The target is a ComF family protein from Gemmatimonadota.

Target sequence: MNVIRDLISGAWTGALDLVFAPICVACREPVSTTEPERIVCRVCWTRCRPLPAPRCDRCWGPVPAREDPRPKCRTCGEWPAAVRSIRSAFVMGTEPRALVHALKYGGWRAAAEPMSARMAAMTWPRDVDDEARLVVAVPTSRSRLRERGYNQAVLLADGFARRTGRASAPGLLVRTRASATQTALHPGERKANVARAFTAPAAGAGELRGEHVILVDDVWTTGATALACSQALLEAGARVVSVATFARVIPELER

Starting minibinder sequence: MFERSPFSERFLDDLHEGLTRRNAEDGRRFERFLDKYRGDDEIDEAFDDFLDDAEQRARARRR

Co-folded model of the target and the binder:
């Protein structure tokens, strides 16, 4: 009798919820059941730090306080002009790292919702706000997709697009199959491989043509992946690419 | 058009200096990490794992 089984299952699930209150992934303390975000407590959210000012207006990276004129931004000065802007919600640290880890390895897909909410609150140059209608996730490898069952960047991109009134278009960017042989290459050959690790399939070229695309990933470290993805999108007909991440590694803050 | 990897040598140097200043062996681990992953299309994900491991080691030393 399905009705009796359903009643027993419901009562047992309720008892388990009372015993296993939500636990903050960062500090491991209970999260209030009145909080809609049951993954990270309010205290740990306040410990997630935005990138400090002064910042580069293009890439959002820190710049030295000015006492005299400085050269172009050392992070983005060499990037193609068509890579318009980068934004990251937080400096990587203990709490953002715990969220990223839970999303990547813990199977906690629900973490993508509060994470993408913080990404959606970031401010952009006005031209980006006016023009960028299309959101694309950085694709993950086939082996990582099999291991996790999802691409965390797609979950972040979907939440970001929904919250900012933009369209998410998974599948406009994929990894190439050649990257599967990369570990056998010499170091110089590996450099060429990352530049060619991504492609935008011809089937999606019409959707990309002339667009300002926002590329989404979870963490910005060196930027090599995001810039390779941006190149693939531009070669397929996108006009301009901007990048959004949840967290960013800032070497100066590792002290 | 975008043939050169846009690694900022300054970013890598700053990170190497910071890791080494905290612990010389972490600086050497970073050198080996770069030897293995430079040019790898998963370098950024491997980088995140490397830095997480370095932070865990730093915490263990403070105990």
């Amino acid at each position: 009798m399905n009705v009796i089984r359903d009643l027993i299952s419901g009562a047992w699930t309720g008892a388990l919820d009372l015993v296993f209150a939500p636990i903050c992934v960062a500090c491991r303390e209970p999260v209030s059941t009145t909080e809609p975000e049951r993954i990270v407590c309010r205290v740990c959210w306040t410990r997630c730090r935005p990138l400090p000012a002064p910042r580069c207006d293009r890439c959002w990276g820190p710049v030295p306080a000015r006492e005299d004129p400085r050269p172009k931004c050392r992070t983005c000065g060499e990037w193609p002009a068509a890579v318009r802007s980068i934004r990251s919600a937080f400096v990587m640290g203990t709490e953002p790292r715990a969220l990223v880890h839970a999303l990547k390895y813990g199977g906690w897909r629900a973490a993508a919702e509060p994470m993408s909410a913080r990404m959606a609150a970031m401010t952009w140059p006005r031209d980006v706000d006016d023009e960028a209608r299309l959101v694309v996730a950085v694709p993950t490898s086939r082996s990582r997709l099999r291991e996790r069952g999802y691409n965390q960047a797609v979950l972040l991109a979907d939440g970001f697009a929904r919250r900012t009134g933009r369209a998410s278009a998974p599948g406009l960017l994929v990894r190439t199959r050649a990257s599967a042989t990369q570990t056998a290459l010499h170091p110089g050959e590996r450099k060429a491989n990352v530049a060619r690790a991504f492609t935008a399939p011809a089937a999606g070229a019409g959707e990309l043509r002339g667009e300002h695309v926002i590329l989404v990933d979870d963490v910005w470290t060196t930027g090599a992946t995001a810039l390779a993805c941006s190149q693939a999108l531009l070669e397929a007909g996108a006009r301009v690419v901007s990048v959004a991440t949840f967290a960013r590694v800032i070497p100066e803050l590792e002290r | 058009m975008f043939e050169r990897s846009p690694f900022s040598e300054r970013f890598l140097d700053d990170l190497h200096e910071g890791l080494t200043r905290r612990n010389a062996e972490d600086g050497r681990r970073f050198e080996r990490f770069l030897d293995k992953y430079r040019g790898d299309d998963e370098i950024d994900e491997a980088f995140d794992d490397f830095l997480d491991d370095a932070e865990q080691r730093a915490r263990a030393r403070r105990r």

All structures and outcomes described here are computed predictions, not experimental measurements.

## Design 1: D14R

Binder D14, in helix 1, rests against target P251, close to the like charge of E252. According to the structural model, D14R decreases binding to the target. The variant has no reliable placement, and the starting contacts do not explain why, since arginine should complement E252. The starting design is retained.

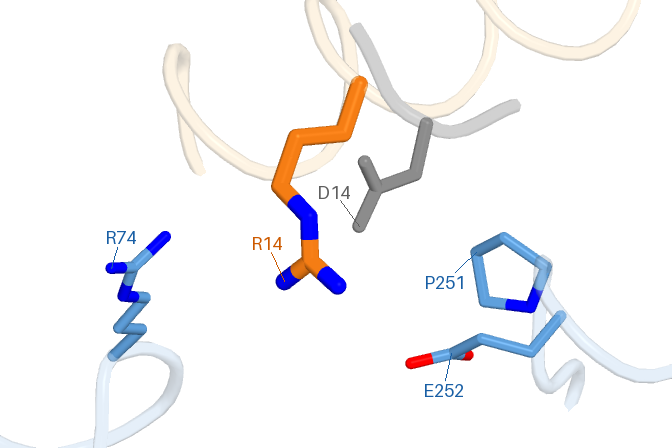
D14R overlaid on the earlier pose, with the old side chain gray, the new one orange, and target R74, P251 and E252 blue. Here and below, any dashes link polar atoms that lie close in one sampled model; only those that persist from model to model count as bonds in the text.

## Design 2: F2S/R21W/G39Q/D44H

Binder F2 contacts target P80 and Q231, while binder D44 hydrogen-bonds to target T221, T222, A224 and T225. Binder R21 has no steady partner, and G39 only grazes the surface. With the changes combined, predicted binding worsens. No dependable complex emerges; losing the D44 hydrogen bonds is a plausible cause, though this design cannot isolate it.

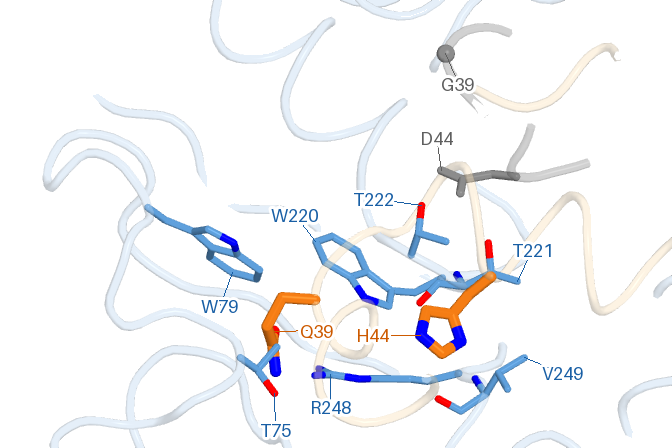
D44H and G39Q overlaid on the earlier pose, with target W220, T221, T222 and V249.

## Design 3: F2I/R10K/D44V/R59K

Alongside F2 and D44, this design changes binder R10, near target R74, and binder R59, which brushes target T94. Benchmarked against the best design so far, it ranks lower for predicted binding. Its placement is uncertain. Both lysines preserve charge, whereas valine cannot reproduce aspartate's hydrogen bonds, making D44V a reasonable suspect.

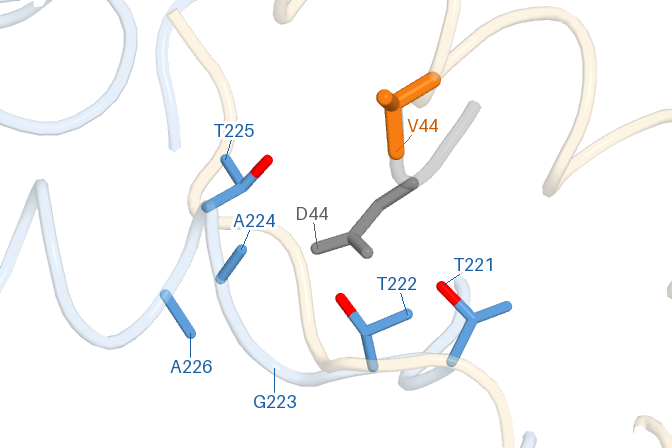
D44V overlaid on the earlier pose, with target T221 through A226.

## Design 4: R38E

Binder R38, in a loop, makes only marginal contact with target R190. Set against the best design so far, R38E is predicted to bind more weakly. The model finds no convincing arrangement, which so slight an original contact does not explain.

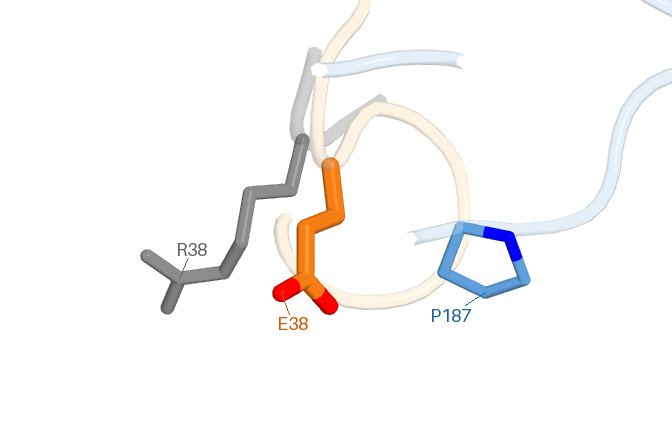
R38E overlaid on the earlier pose, with target P187.

## Design 5: D44H

Binder D44, in helix 3, hydrogen-bonds to both side chains and backbone in the target's T221–T225 segment. According to the model, D44H alone decreases binding. The new contacts are unresolved, but a bulky, largely neutral ring probably fits poorly where a compact carboxylate accepts hydrogen bonds.

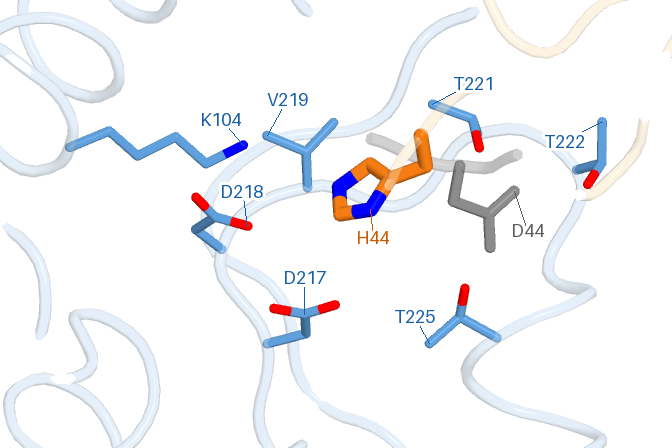
D44H with target K104, D217, T221, T222 and T225.

## Design 6: P6V/D40L/F47T/R59N

Binder P6 lies against target L227, and binder F47 against target T221 and T222; the binder's D40 and R59 are peripheral. When all four change, modelled binding worsens. No clear binding mode remains. Loss of the F47 ring may contribute, but the effects cannot be separated.

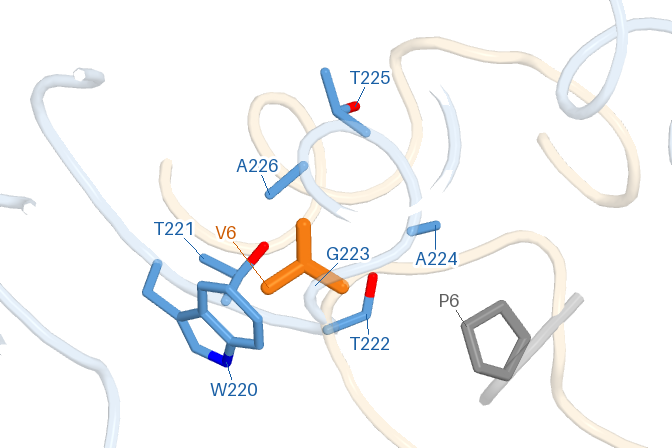
P6V overlaid on the earlier pose, with target W220 through A226.

## Design 7: F47P

Binder F47 covers target T221 and T222 from helix 3. Compared with the best design so far, F47P ranks lower for computed binding. The variant is not reliably docked. Proline removes the aromatic surface and tends to disrupt helices, and either effect could be responsible.

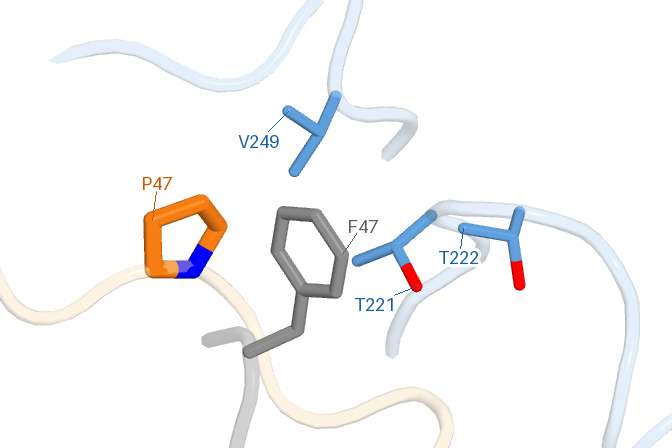
F47P with target T221, T222 and V249.

## Design 8: D41E

Binder D41, in the loop before helix 3, touches target V194 and A197. D41E and the best design so far are predicted to bind about equally. The longer glutamate hydrogen-bonds to the backbone of target A197 and reaches A228, apparently an even exchange of contacts. The change is not carried forward.

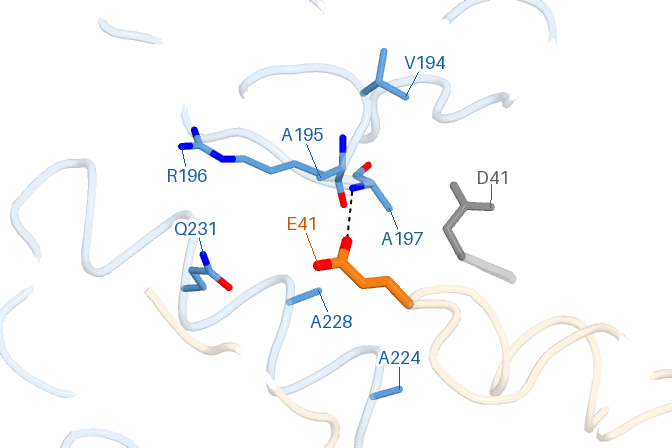
D41E with target V194, A197 and A228.

## Design 9: E42W

Binder E42, in helix 3, forms a salt bridge with target R144. In the structural model, E42W decreases binding. The tryptophan's contacts cannot be assigned with confidence, but a large neutral ring is probably a poor substitute for an acid beside this arginine.

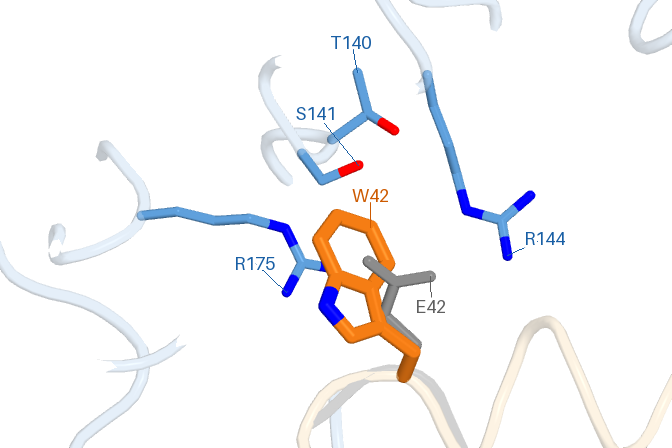
E42W overlaid on the earlier pose, with target S141, R144 and R175.

## Design 10: L51A

Binder L51, also in helix 3, sits against target V249. With L51A, predicted binding worsens. No trustworthy pose results; alanine is likely too short to maintain this hydrophobic contact.

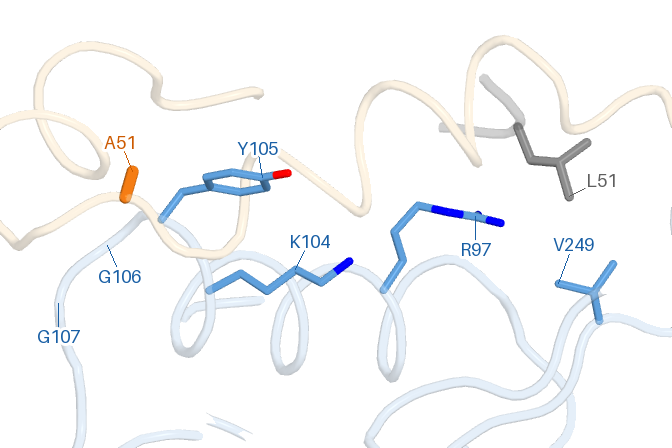
L51A overlaid on the earlier pose, with target R97, K104, Y105 and V249.

## Design 11: F2L/L15W/G39D/F47Q

Binder F2, L15 and F47 contact the target around P80, P251 and T221, respectively, while binder G39 skims it. Measured in the model against the best design so far, the variant ranks lower for binding. Its position is unresolved. Crowding at position 15 or lost aromatic packing could contribute, though neither is isolated. The starting design remains in place.

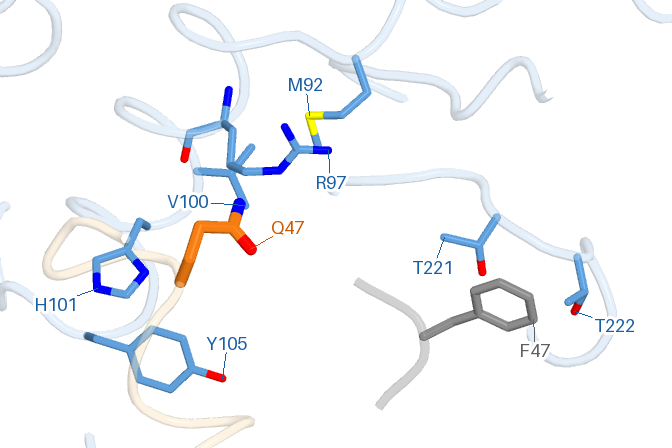
F47Q overlaid on the earlier pose, with target M92, V100, T221 and T222.

## Design 12: D48F

Binder D48, in helix 3, forms a salt bridge with target K104. Versus the best design so far, D48F is predicted to bind far more tightly. The ring nestles among target M92, R97, V100, H101, K104 and Y105. Despite its charged groups, this patch offers considerable nonpolar surface, and burying it probably outweighs the lost salt bridge. Elsewhere, binder E42 gains a salt bridge with target R175, and binder D44 loses its hydrogen bond to the target A224 backbone. D48F is carried forward.

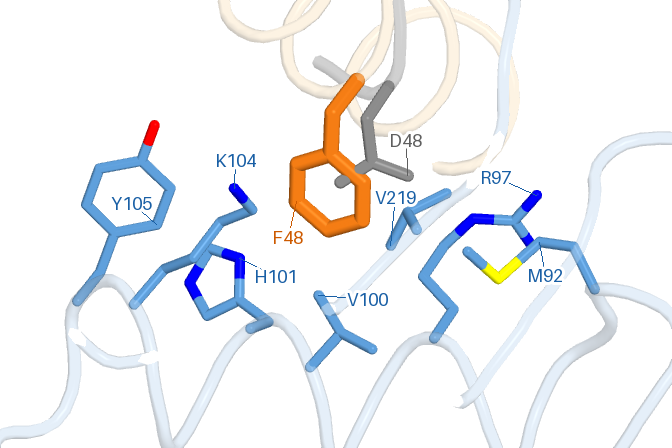
D48F with target M92, R97, V100, H101, K104 and Y105.

## Design 13: D52F

One helical turn beyond F48, binder D52 now leans on target R97 and hydrogen-bonds to H101. According to the model, D52F increases binding. The phenylalanine lies against both residues, plausibly extending the surface buried by F48. Contact with target Y105 passes from binder F48 to D49, and binder L15 and R22 gain packing against target E254 and R255, respectively. D52F is kept alongside D48F.

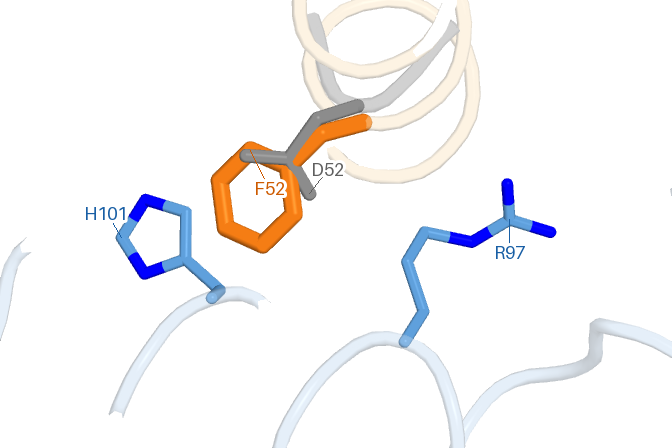
D52F with target R97 and H101.

## Design 14: D44A

In this background, binder D44 hydrogen-bonds to target T221, T222 and T225. With D44A, computed binding worsens sharply, and the change is dropped. The binder has no well-defined placement. Alanine's side chain cannot hydrogen-bond, suggesting that this polar anchor still matters with the added phenylalanines present.

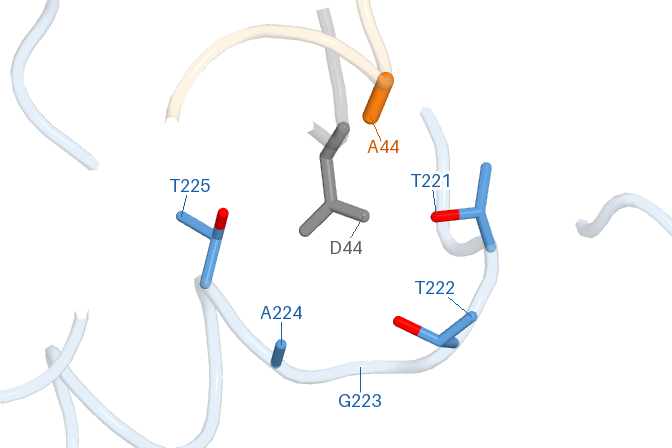
D44A with target T221 through T225.

## Design 15: R4L/F7A/S8A/D14R

Binder R4 and S8 lack stable target contacts, binder F7 touches target A224, and binder D14 still sits by target P251 and E252. Benchmarked against the best design so far, the variant ranks higher for predicted binding, and all four changes are kept.

Binder R14 retains the contact with target P251 and forms a salt bridge with E252. Binder A7 meets target T75, binder A8 meets target T222, and binder L4 lightly brushes target T222 and A224. Binder F2 also gains contacts with target A197, F198 and A224. Charge pairing and a resettled N-terminus may both help, but no single change can be credited. D14R alone ranks lower in the starting background, so any benefit from it seems to depend on context.

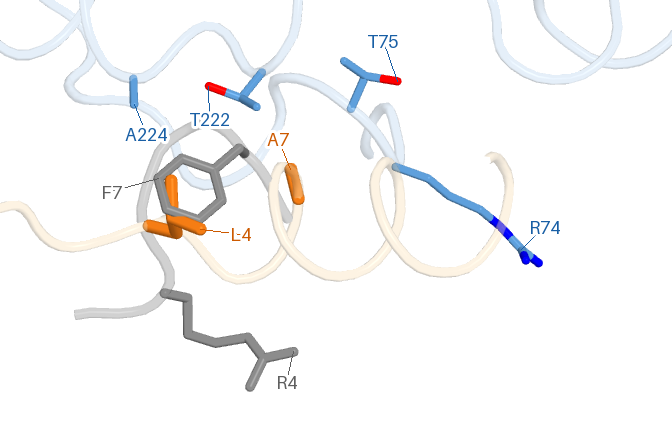
F7A and R4L, with the old binder overlaid on the new pose beside target R74, T75, T222 and A224.

## Design 16: E45D

Binder E45, in helix 3, forms salt bridges with target K104, R144 and R148. E45D and the best design so far are expected to bind about the same. Aspartate preserves those bridges, suggesting that charge matters more than length here. Binder D49 gains a bridge to target R144, while binder E42 loses its bridge to target R175. E45 is retained.

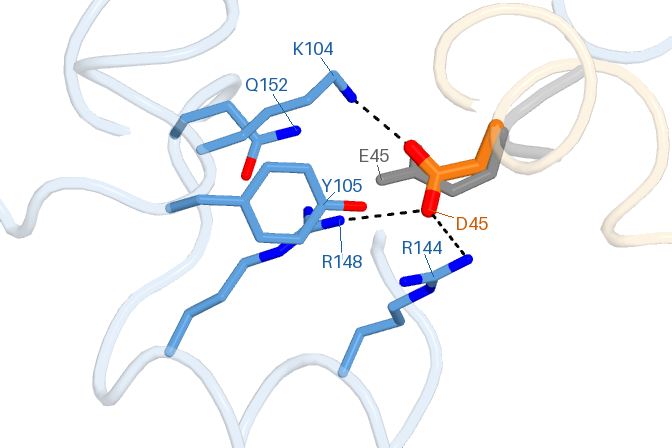
E45D with target K104, R144 and R148.

## Design 17: D44T

Binder D44 engages the hydroxyls of target T221, T222 and T225, together with nearby backbone. According to the structural model, D44T greatly decreases binding. Threonine hydrogen-bonds only to target T225, and the binder shifts: its R22 loses contact with target R255, and its E45 loses the bridge to target R144. As with the other replacements here, the likely problem is the missing carboxylate. D44 stays.

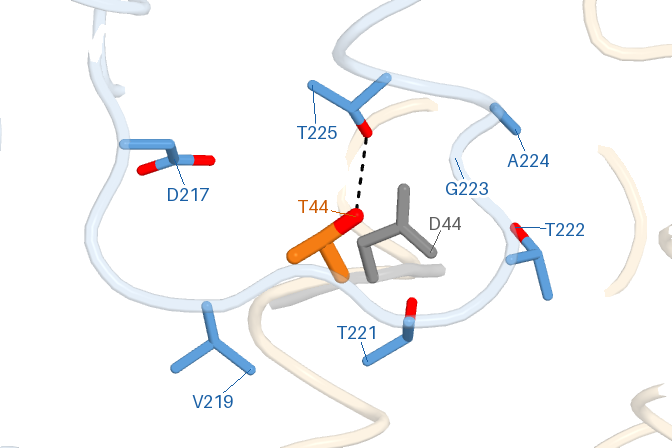
D44T with target T221, T222, A224 and T225.

## The best design and what the target favors

The best design overall carries R4L/F7A/S8A/D14R/D48F/D52F. It ranks far above the start for predicted binding, and its interface is modelled with confidence.

Final sequence: MFELSPAAERFLDRLHEGLTRRNAEDGRRFERFLDKYRGDDEIDEAFFDFLFDAEQRARARRR

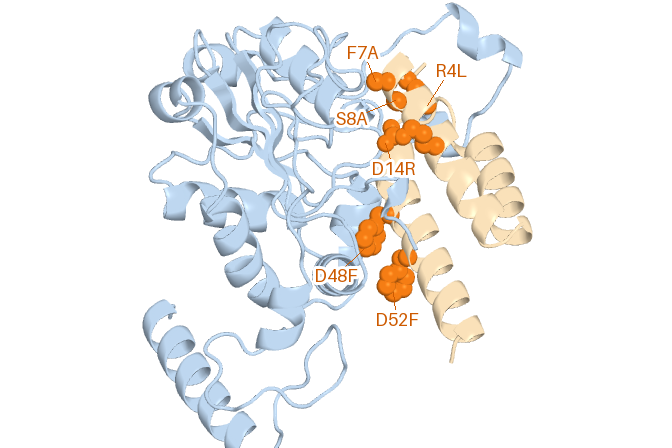
The whole final complex, with the target pale blue, the binder pale orange, and side chains that differ from the start as orange spheres.

The predictions favor a helix 3 that combines a polar anchor with hydrophobic packing. Binder position 44 calls for aspartate facing the target's T221–T225 segment. Phenylalanine is preferred over aspartate at binder positions 48 and 52, especially 48, against the target patch around R97 and H101. Binder F47 and L51 supply nonpolar bulk against target T221, T222 and V249. Acids at binder positions 42 and 45 complement the basic target surface around R144, and either acid is tolerated at positions 41 and 45.

In helix 1, binder F11 and L15 pack around target P251, while A7, A8 and R14 are supported only as a group with the nearby L4. The predictions argue against replacing binder D44, placing proline at 47, shortening L51 to alanine, exchanging E42 for a bulky neutral residue, or reversing the charge of R38.